The surface covered by the binder was built mostly from loops, in which hydrophobic side chains lay alongside several polar and charged ones. It belonged to the target, a serine O-acetyltransferase from Eubacteriales, possibly represented here by a single domain. The binder was a nanobody. All structures and effects on binding described here were inferred by computation, and none was measured.

Target sequence: MLHHGLAGIIIAPNVHIGKNVTIFQHVTICKDNPEKMTYIDDNVIIGAGAVIMNNVHIGAGAKIGANSVVMCDVPANATAVGIPARIIQK

Starting nanobody: QVQLQESGGGLVQAGDSLRLSCAASGRTSGILVMGWFRQAPGKEREFVAASGLSTQIADSVKGRFTISRNNAKNTVYLQMNSLKPEDTAVYYCVAVQLERDDDGNRRLADFYWGQGTQVTVSS

Backbone model:
């Protein structure tokens, strides 16, 4: 499921979202460049209030912590948290 | 509604240092993160460093670059030491802003970019 209701989820049009992705409320995936894509692979969980930069790749099974600001790629199955986000598990 | 102005770029030799500055002006409330990306000719823009509640520095420059911030001036700095020819790029300042409306609901989070400052490192 791509959305968790309509509570403040904003997704730019240049985003590819895989299967079984969970996006909690108030997530923003920002548009930066219409020619660049953000990829959110299968089984990703994006916590409430997270901000995802355009033109990043969130690997399969990754978990994005609540209120995190993701500015670079997140490896598969890794957890990214913080402002700016850092990888805490790989 | 946020304007970013970079300064401090230039032509230097390998081993030299440079300090980049980026000042934010306009409606600066709600800026969560300020940072730097760079783009070498023919390559994708890549993350360099960012400062918010904590800092993140790209592995390729860790140990050589540091990032700091003066919140009173809405300014972020990139200290670049031990410069190498592969550091040659246009360096772009970025800011991530999140504003809330009067009811506390999120507005659109957005990225603001500067026009860039050229850093050229000759061997």
């Amino acid at each position: 499921m791509l959305h968790h209701g309509l509570a403040g989820i904003i997704i730019a049009p240049n985003v590819h979202i895989g299967k079984n992705v969970t996006i909690f409320q108030h997530v923003t995936i920002c548009k930066d460049n219409p020619e660049k894509m953000t990829y959110i692979d299968d089984n990703v969980i994006i916590g409430a209030g997270a901000v995802i930069m355009n033109n990043v790749h969130i690997g399969a099974g990754a978990k994005i912590g609540a209120n995190s600001v993701v500015m670079c790629d997140v490896p598969a199955n890794a957890t990214a948290v913080g402002i700016p986000a850092r990888i805490i598990q790989k | 509604q946020v304007q970013l102005q970079e300064s401090g770029g230039g032509l230097v030799q390998a081993g030299d240092s440079l300090r980049l500055s980026c000042a934010a002006s306009g409606r600066t409330s709600g800026i969560l993160v300020m940072g730097w990306f760079r783009q070498a000719p023919g390559k994708e823009r890549e993350f360099v460093a960012a400062s918010g509640l904590s800092t993140q520095i790209a592995d390729s420059v860790k140990g050589r670059f540091t990032i700091s911030r003066n919140n009173a001036k809405n300014t972020v700095y990139l200290q670049m030491n031990s410069l190498k020819p592969e550091d040659t790029a246009v360096y772009y300042c970025v800011a991530v802003q999140l504003e809330r409306d009067d009811d506390g609901n999120r507005r659109l989070a957005d990225f603001y970019w500067g026009q860039g400052t050229q850093v050229t490192v000759s061997s």

Residues were numbered sequentially along each chain, without an antibody numbering scheme. The starting nanobody met the target with its three complementarity-determining regions (CDRs) and part of its framework. Each mutant was made from, and compared with, the best design so far, called the incumbent.

The first mutant, L53E+S54G, altered CDR2, where Leu53 and Ser54 both formed main-chain hydrogen bonds with the backbone of target Ile83, and Leu53 also rested against that residue. The binder bearing this pair was predicted to outperform the starting design and became the incumbent. The same contacts persisted. Glycine may have eased the loop conformation needed for backbone pairing, although the two substitutions were not separated.

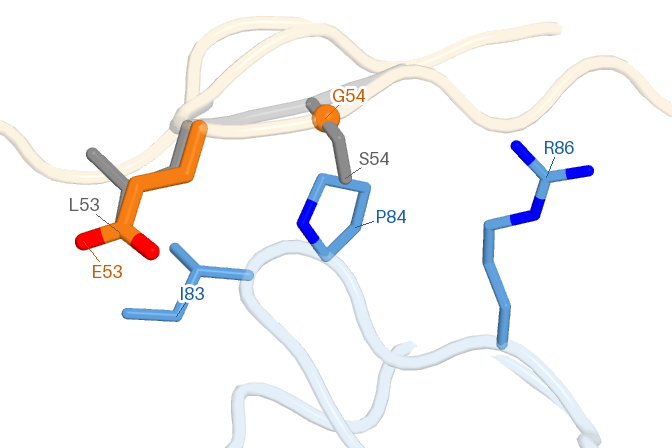
L53E+S54G beside target Ile83, Pro84 and Arg86, with old side chains in gray, new ones in orange and target residues in blue. Each close-up shows one of several predicted models, with close polar atoms joined by dashes; some don't hold up in repeat predictions, and the text doesn't count them.

E53Y replaced the new glutamate, which lay against target Ile83 and paired with its backbone. It seemed to leave predicted affinity where it was, and Glu53 was kept. Tyr53 made the same contacts, while binder Phe111 additionally reached target Lys31. The equivalence of such different residues suggested that this position worked largely through its main chain.

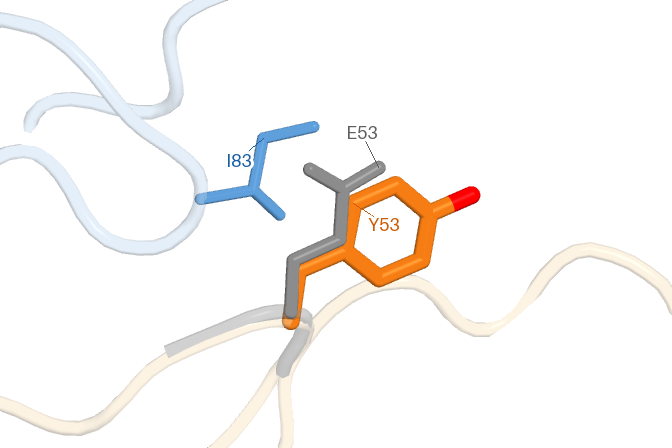
E53Y beside target Ile83.

G54R put a long, charged side chain on the glycine that hydrogen-bonded to target Ile83. Taken on its own, it appeared to disfavor modelled binding and was dropped. Arg54 kept the backbone bond and leaned on target Arg86, and binder Gln56 gained a hydrogen bond to the backbone of target Ala85. Neighboring positive charges, or the loss of glycine's flexibility, may have outweighed these additions.

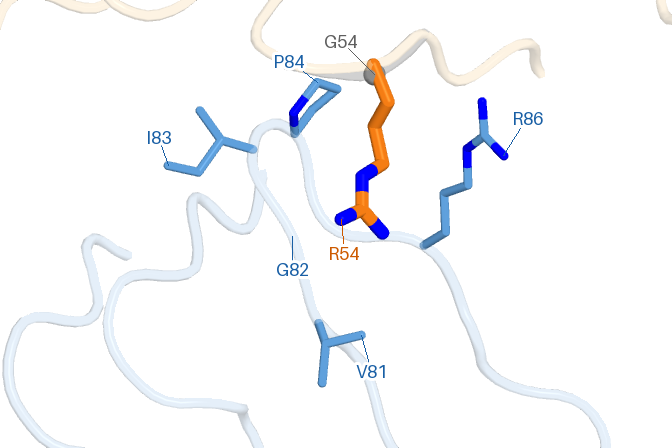
G54R with target Ile83, Pro84 and Arg86.

A109P+D110Y changed CDR3, where Ala109 sat against target Thr28 and Val51 and Asp110 grazed target Cys30. So edited, the binder was expected to bind about as strongly, and the incumbent stood. Pro109 preserved the alanine's contacts, Tyr110 found no lasting partner, and binder Val33 lost contact with target Val69. The compact proline ring apparently fitted, though opposing effects of the two substitutions could have cancelled.

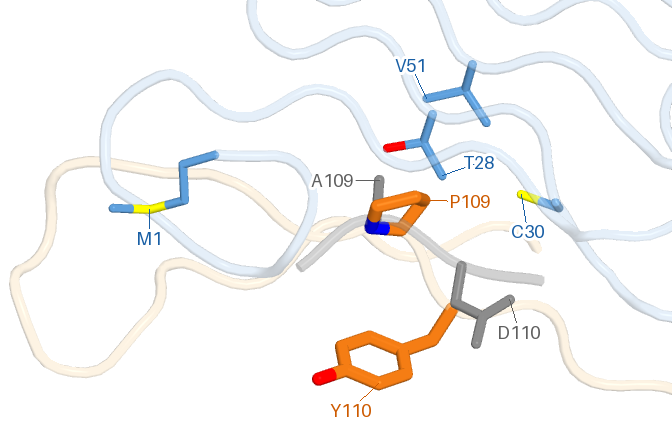
A109P+D110Y with target Thr28, Cys30 and Val51.

G54P again replaced the CDR2 glycine paired with the backbone of target Ile83. This mutant underperformed the incumbent in the prediction and was discarded. Pro54 touched target Arg86 but lacked the backbone bond, and packing was lost between binder Glu53 and target Ile83 and between binder Phe47 and target Met71. Proline has no amide hydrogen and restricts the main chain, either of which could have disrupted the pairing.

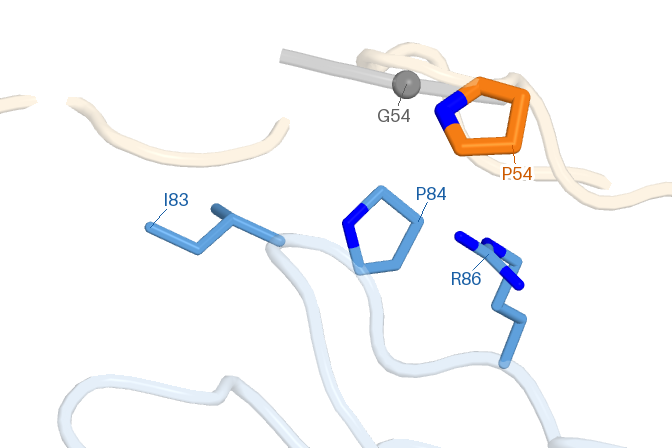
G54P with target Ile83, Pro84 and Arg86.

V96N+F111V changed two CDR3 residues: Val96, which contacted target Val69, and Phe111, which spanned target Cys30, Val51 and Met53. The pair left computed affinity far lower and was not kept. The mutant could not be placed reliably on the target, so its contacts were unknown. A polar amide beside a nonpolar patch and the removal of a broad aromatic ring were both plausible causes.

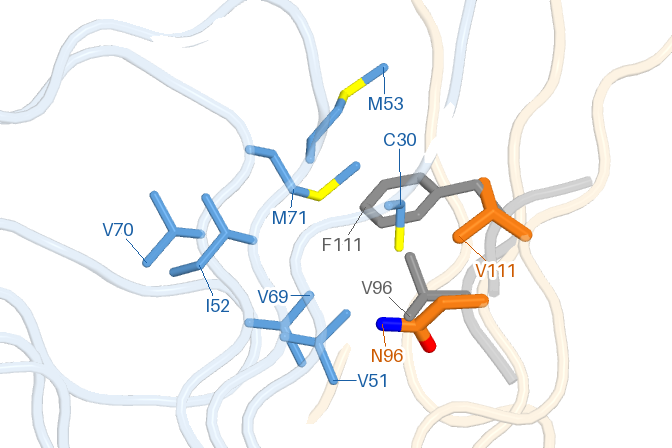
V96N+F111V laid onto the incumbent's pose, with target Cys30, Val51, Met53 and Val69.

L108D introduced a charge at a CDR3 leucine that had no consistent contact with the target. By itself, it appeared neutral for predicted binding, and Leu108 stayed. Asp108 brushed target Ile10, while binder Phe47 lost contact with target Cys72. The position was probably too peripheral for this change in chemistry to matter.

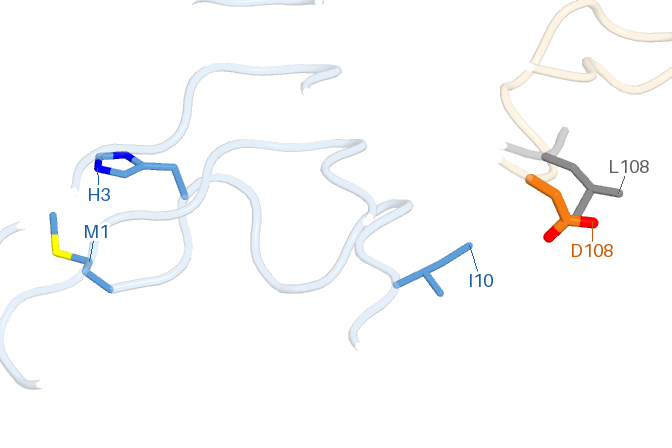
L108D with target Met1, His3 and Ile10.

T55N+R106Y replaced two hydrogen-bonding residues: Thr55 in CDR2 had a backbone hydrogen bond with target Arg86, and Arg106 in CDR3 bonded to target Thr28. The edited binder was expected to bind less strongly and was set aside. Asn55 only skimmed target Pro84 and Arg86, and Tyr106 held no stable contact. Losing either hydrogen bond could have accounted for the decline.

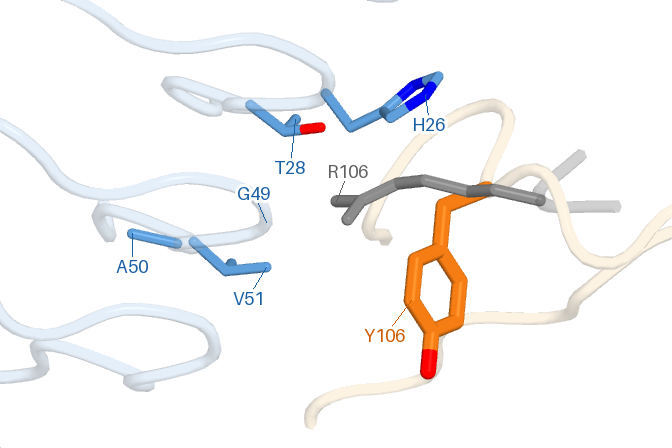
R106Y with target His26, Thr28 and Gly49.

G52S added a small side chain to a CDR2 glycine that lightly touched target Ile83 and Pro84. The binder bearing it was predicted to fall far below the incumbent, so Gly52 remained. Binder Ser52 and Leu32 now pressed on target Ile83, but binder Val33 lost target Ile83 and Pro84, and binder Val96 lost target Val69. Even serine seemed to act as a wedge, displacing the neighboring hydrophobic contacts.

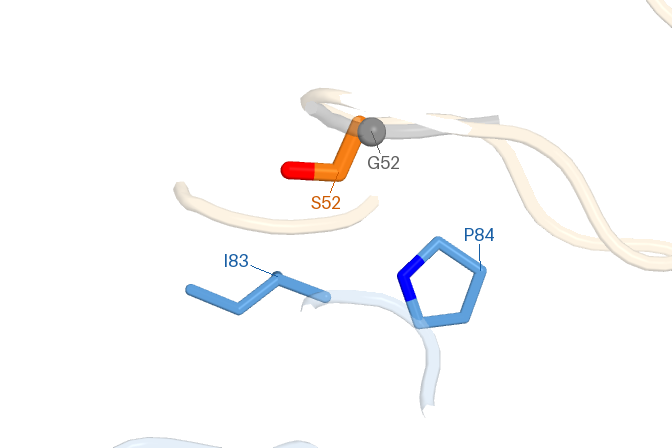
G52S with target Ile83 and Pro84.

G52V+R107T changed the same glycine beside target Ile83 and Pro84, together with a CDR3 arginine that then had no steady partner. Modelled affinity came out much lower, and neither substitution was retained. No dependable binding geometry emerged. Crowding by valine would have agreed with the serine result, although a contribution from R107T could not be excluded.

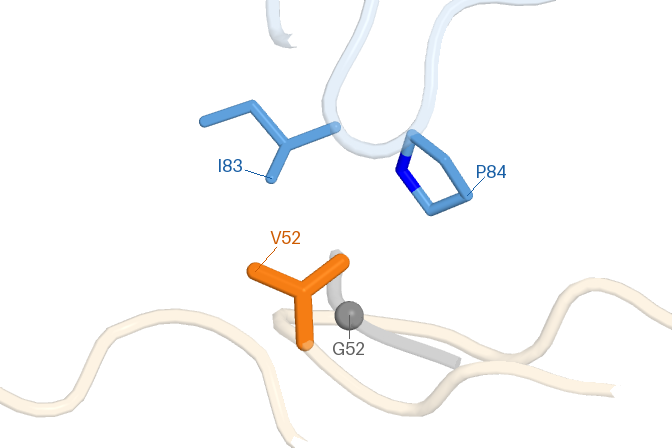
G52V with target Ile83 and Pro84.

V33R replaced a CDR1 valine nestled among target Val69, Met71, Ile83 and Pro84. On its own, it appeared to disfavor predicted binding severely and was rejected. The resulting complex was too uncertain for contacts to be assigned. This nonpolar site probably offered neither room for arginine nor a partner for its charge.

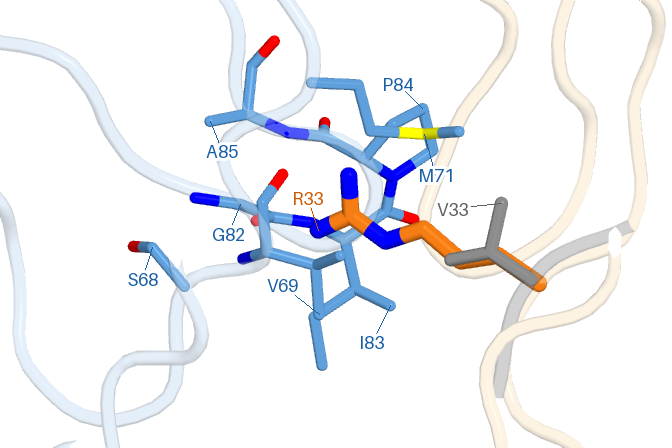
V33R laid onto the incumbent's pose, with target Val69, Met71, Ile83 and Pro84.

V33M+F111E lengthened the side chain in that same site and put an acid in place of the ring covering target Cys30, Val51 and Met53. With these substitutions the binder was expected to bind more weakly, and the incumbent was kept. Met33 retained the valine's partners, whereas Glu111 held only target Met53. That methionine gained contact with binder Val96 but lost binder Phe37 and Trp113. Poorer coverage of the hydrophobic patch was a likely cost, though extra bulk at position 33 may also have mattered.

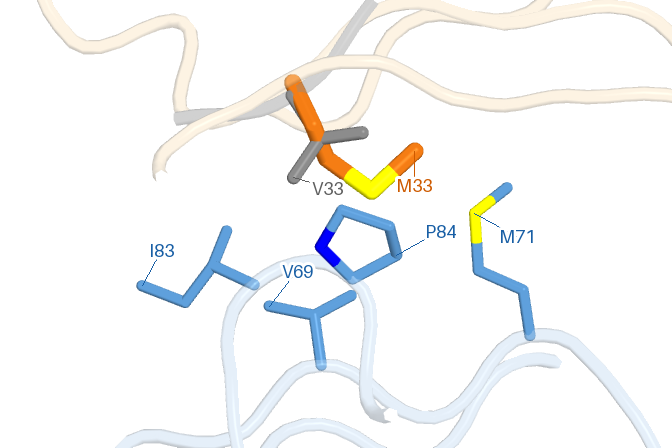
V33M with target Val69, Met71, Ile83 and Pro84.

E99L removed the charge from a CDR3 glutamate that did not regularly touch the target. The binder bearing it outperformed the incumbent in the computation and took its place. Leu99 had no regular contact either, so the contacts did not explain the gain. An indirect effect on loop shape or overall charge was possible.

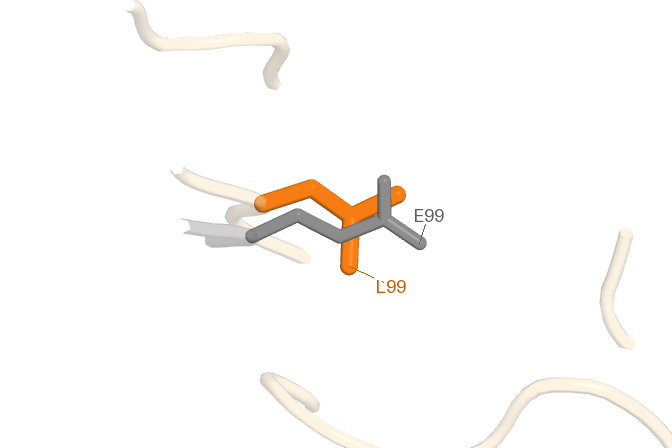
E99L, with no target residue close enough to be drawn.

D110Y was next made alone, at a CDR3 aspartate that now grazed target Cys30 and Lys31. It seemed to leave predicted affinity lower and was not carried forward. Tyr110 made no lasting contact, and the adjacent binder Phe111 lost its packing against target Asp32. Aspartate may have helped to position that ring. The earlier neutral result could have reflected compensation by Pro109 or the different background.

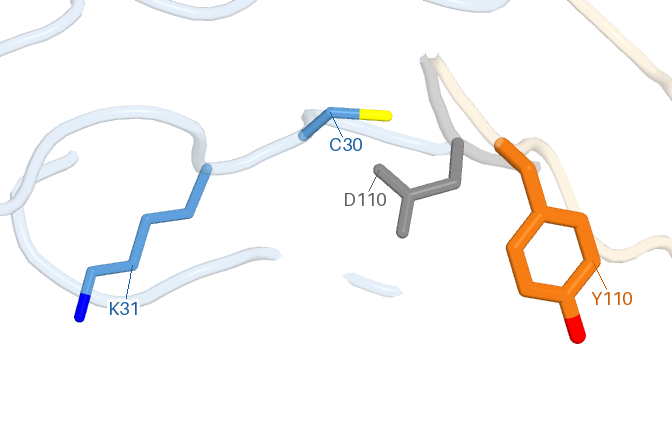
D110Y with target Cys30 and Lys31.

V33A shortened the CDR1 valine that contacted target Val69, Met71, Ile83 and Pro84. Taken alone, it appeared to favor modelled binding, and this mutant became the incumbent. Ala33 merely brushed target Ile83, but binder Phe111 now reached target Val69. The smaller residue may have let the surfaces settle together, consistent with the poorer predictions for mutants carrying arginine or methionine here.

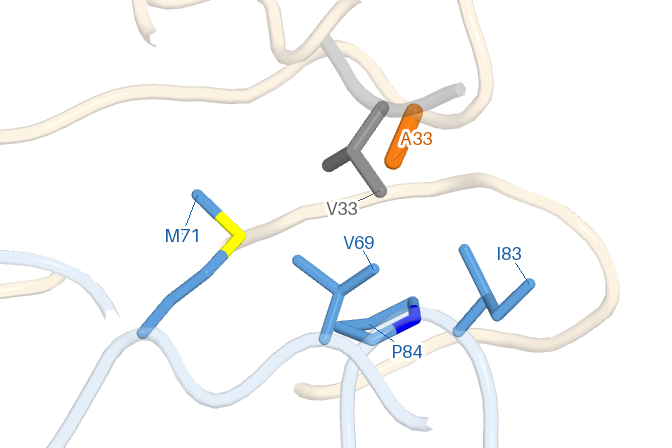
V33A with target Val69, Met71, Ile83 and Pro84.

D110Y was then made in the Ala33 background, where Asp110 lightly touched target Cys30. So edited, the binder was expected to bind less strongly, and Asp110 was retained. Tyr110 again lacked a steady partner, and binder Phe111 lost its new contact with target Val69. This supported the inference that position 110 influenced the seating of its aromatic neighbor.

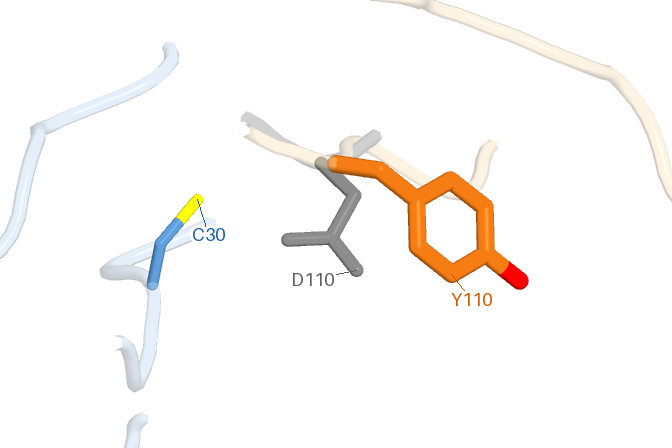
D110Y beside target Cys30.

The best design overall carried V33A+L53E+S54G+E99L. It was predicted to bind far better than the starting nanobody, and its interface was modelled with confidence.

Final nanobody: QVQLQESGGGLVQAGDSLRLSCAASGRTSGILAMGWFRQAPGKEREFVAASGEGTQIADSVKGRFTISRNNAKNTVYLQMNSLKPEDTAVYYCVAVQLLRDDDGNRRLADFYWGQGTQVTVSS

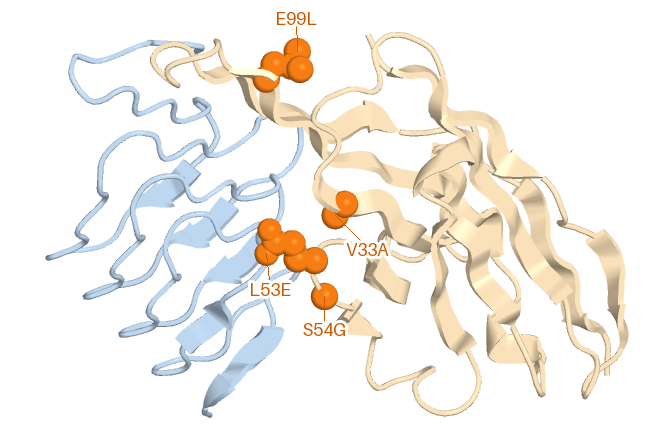
The whole final complex, with the target in pale blue, the binder in pale orange and side chains that differ from the start as orange spheres.

Overall, the predictions favored a binder that covered the target's hydrophobic patch with aromatic and compact nonpolar side chains. Binder Phe111 was central, spanning target Cys30, Val51, Met53, Val69 and Met71. Framework Phe37 and Trp113 met target Met53, binder Phe47 and Ala50 met target Met71, binder Val96 met target Val69, and binder Ala109 met target Thr28 and Val51. Polar links completed the modelled interface, joining binder Glu44 to target Lys36, Trp113 to target Asp32, and Arg107 to the backbone of target Gly49. The framework residues and Ala50 were never varied, so their roles rested on contacts alone.

Beside target Ile83 and Pro84, the predictions favored small residues and backbone pairing: alanine at binder position 33 and glycine at 52 and 54, with either glutamate or tyrosine accepted at 53. They also favored leucine over glutamate at 99, aspartate over tyrosine at 110, and keeping the Thr55 and Arg106 pair. The changes to avoid were a side chain at 52, arginine or proline at 54, a long or charged residue at 33 and, on the evidence of double mutants only, a polar residue at 96 or loss of the aromatic ring at 111.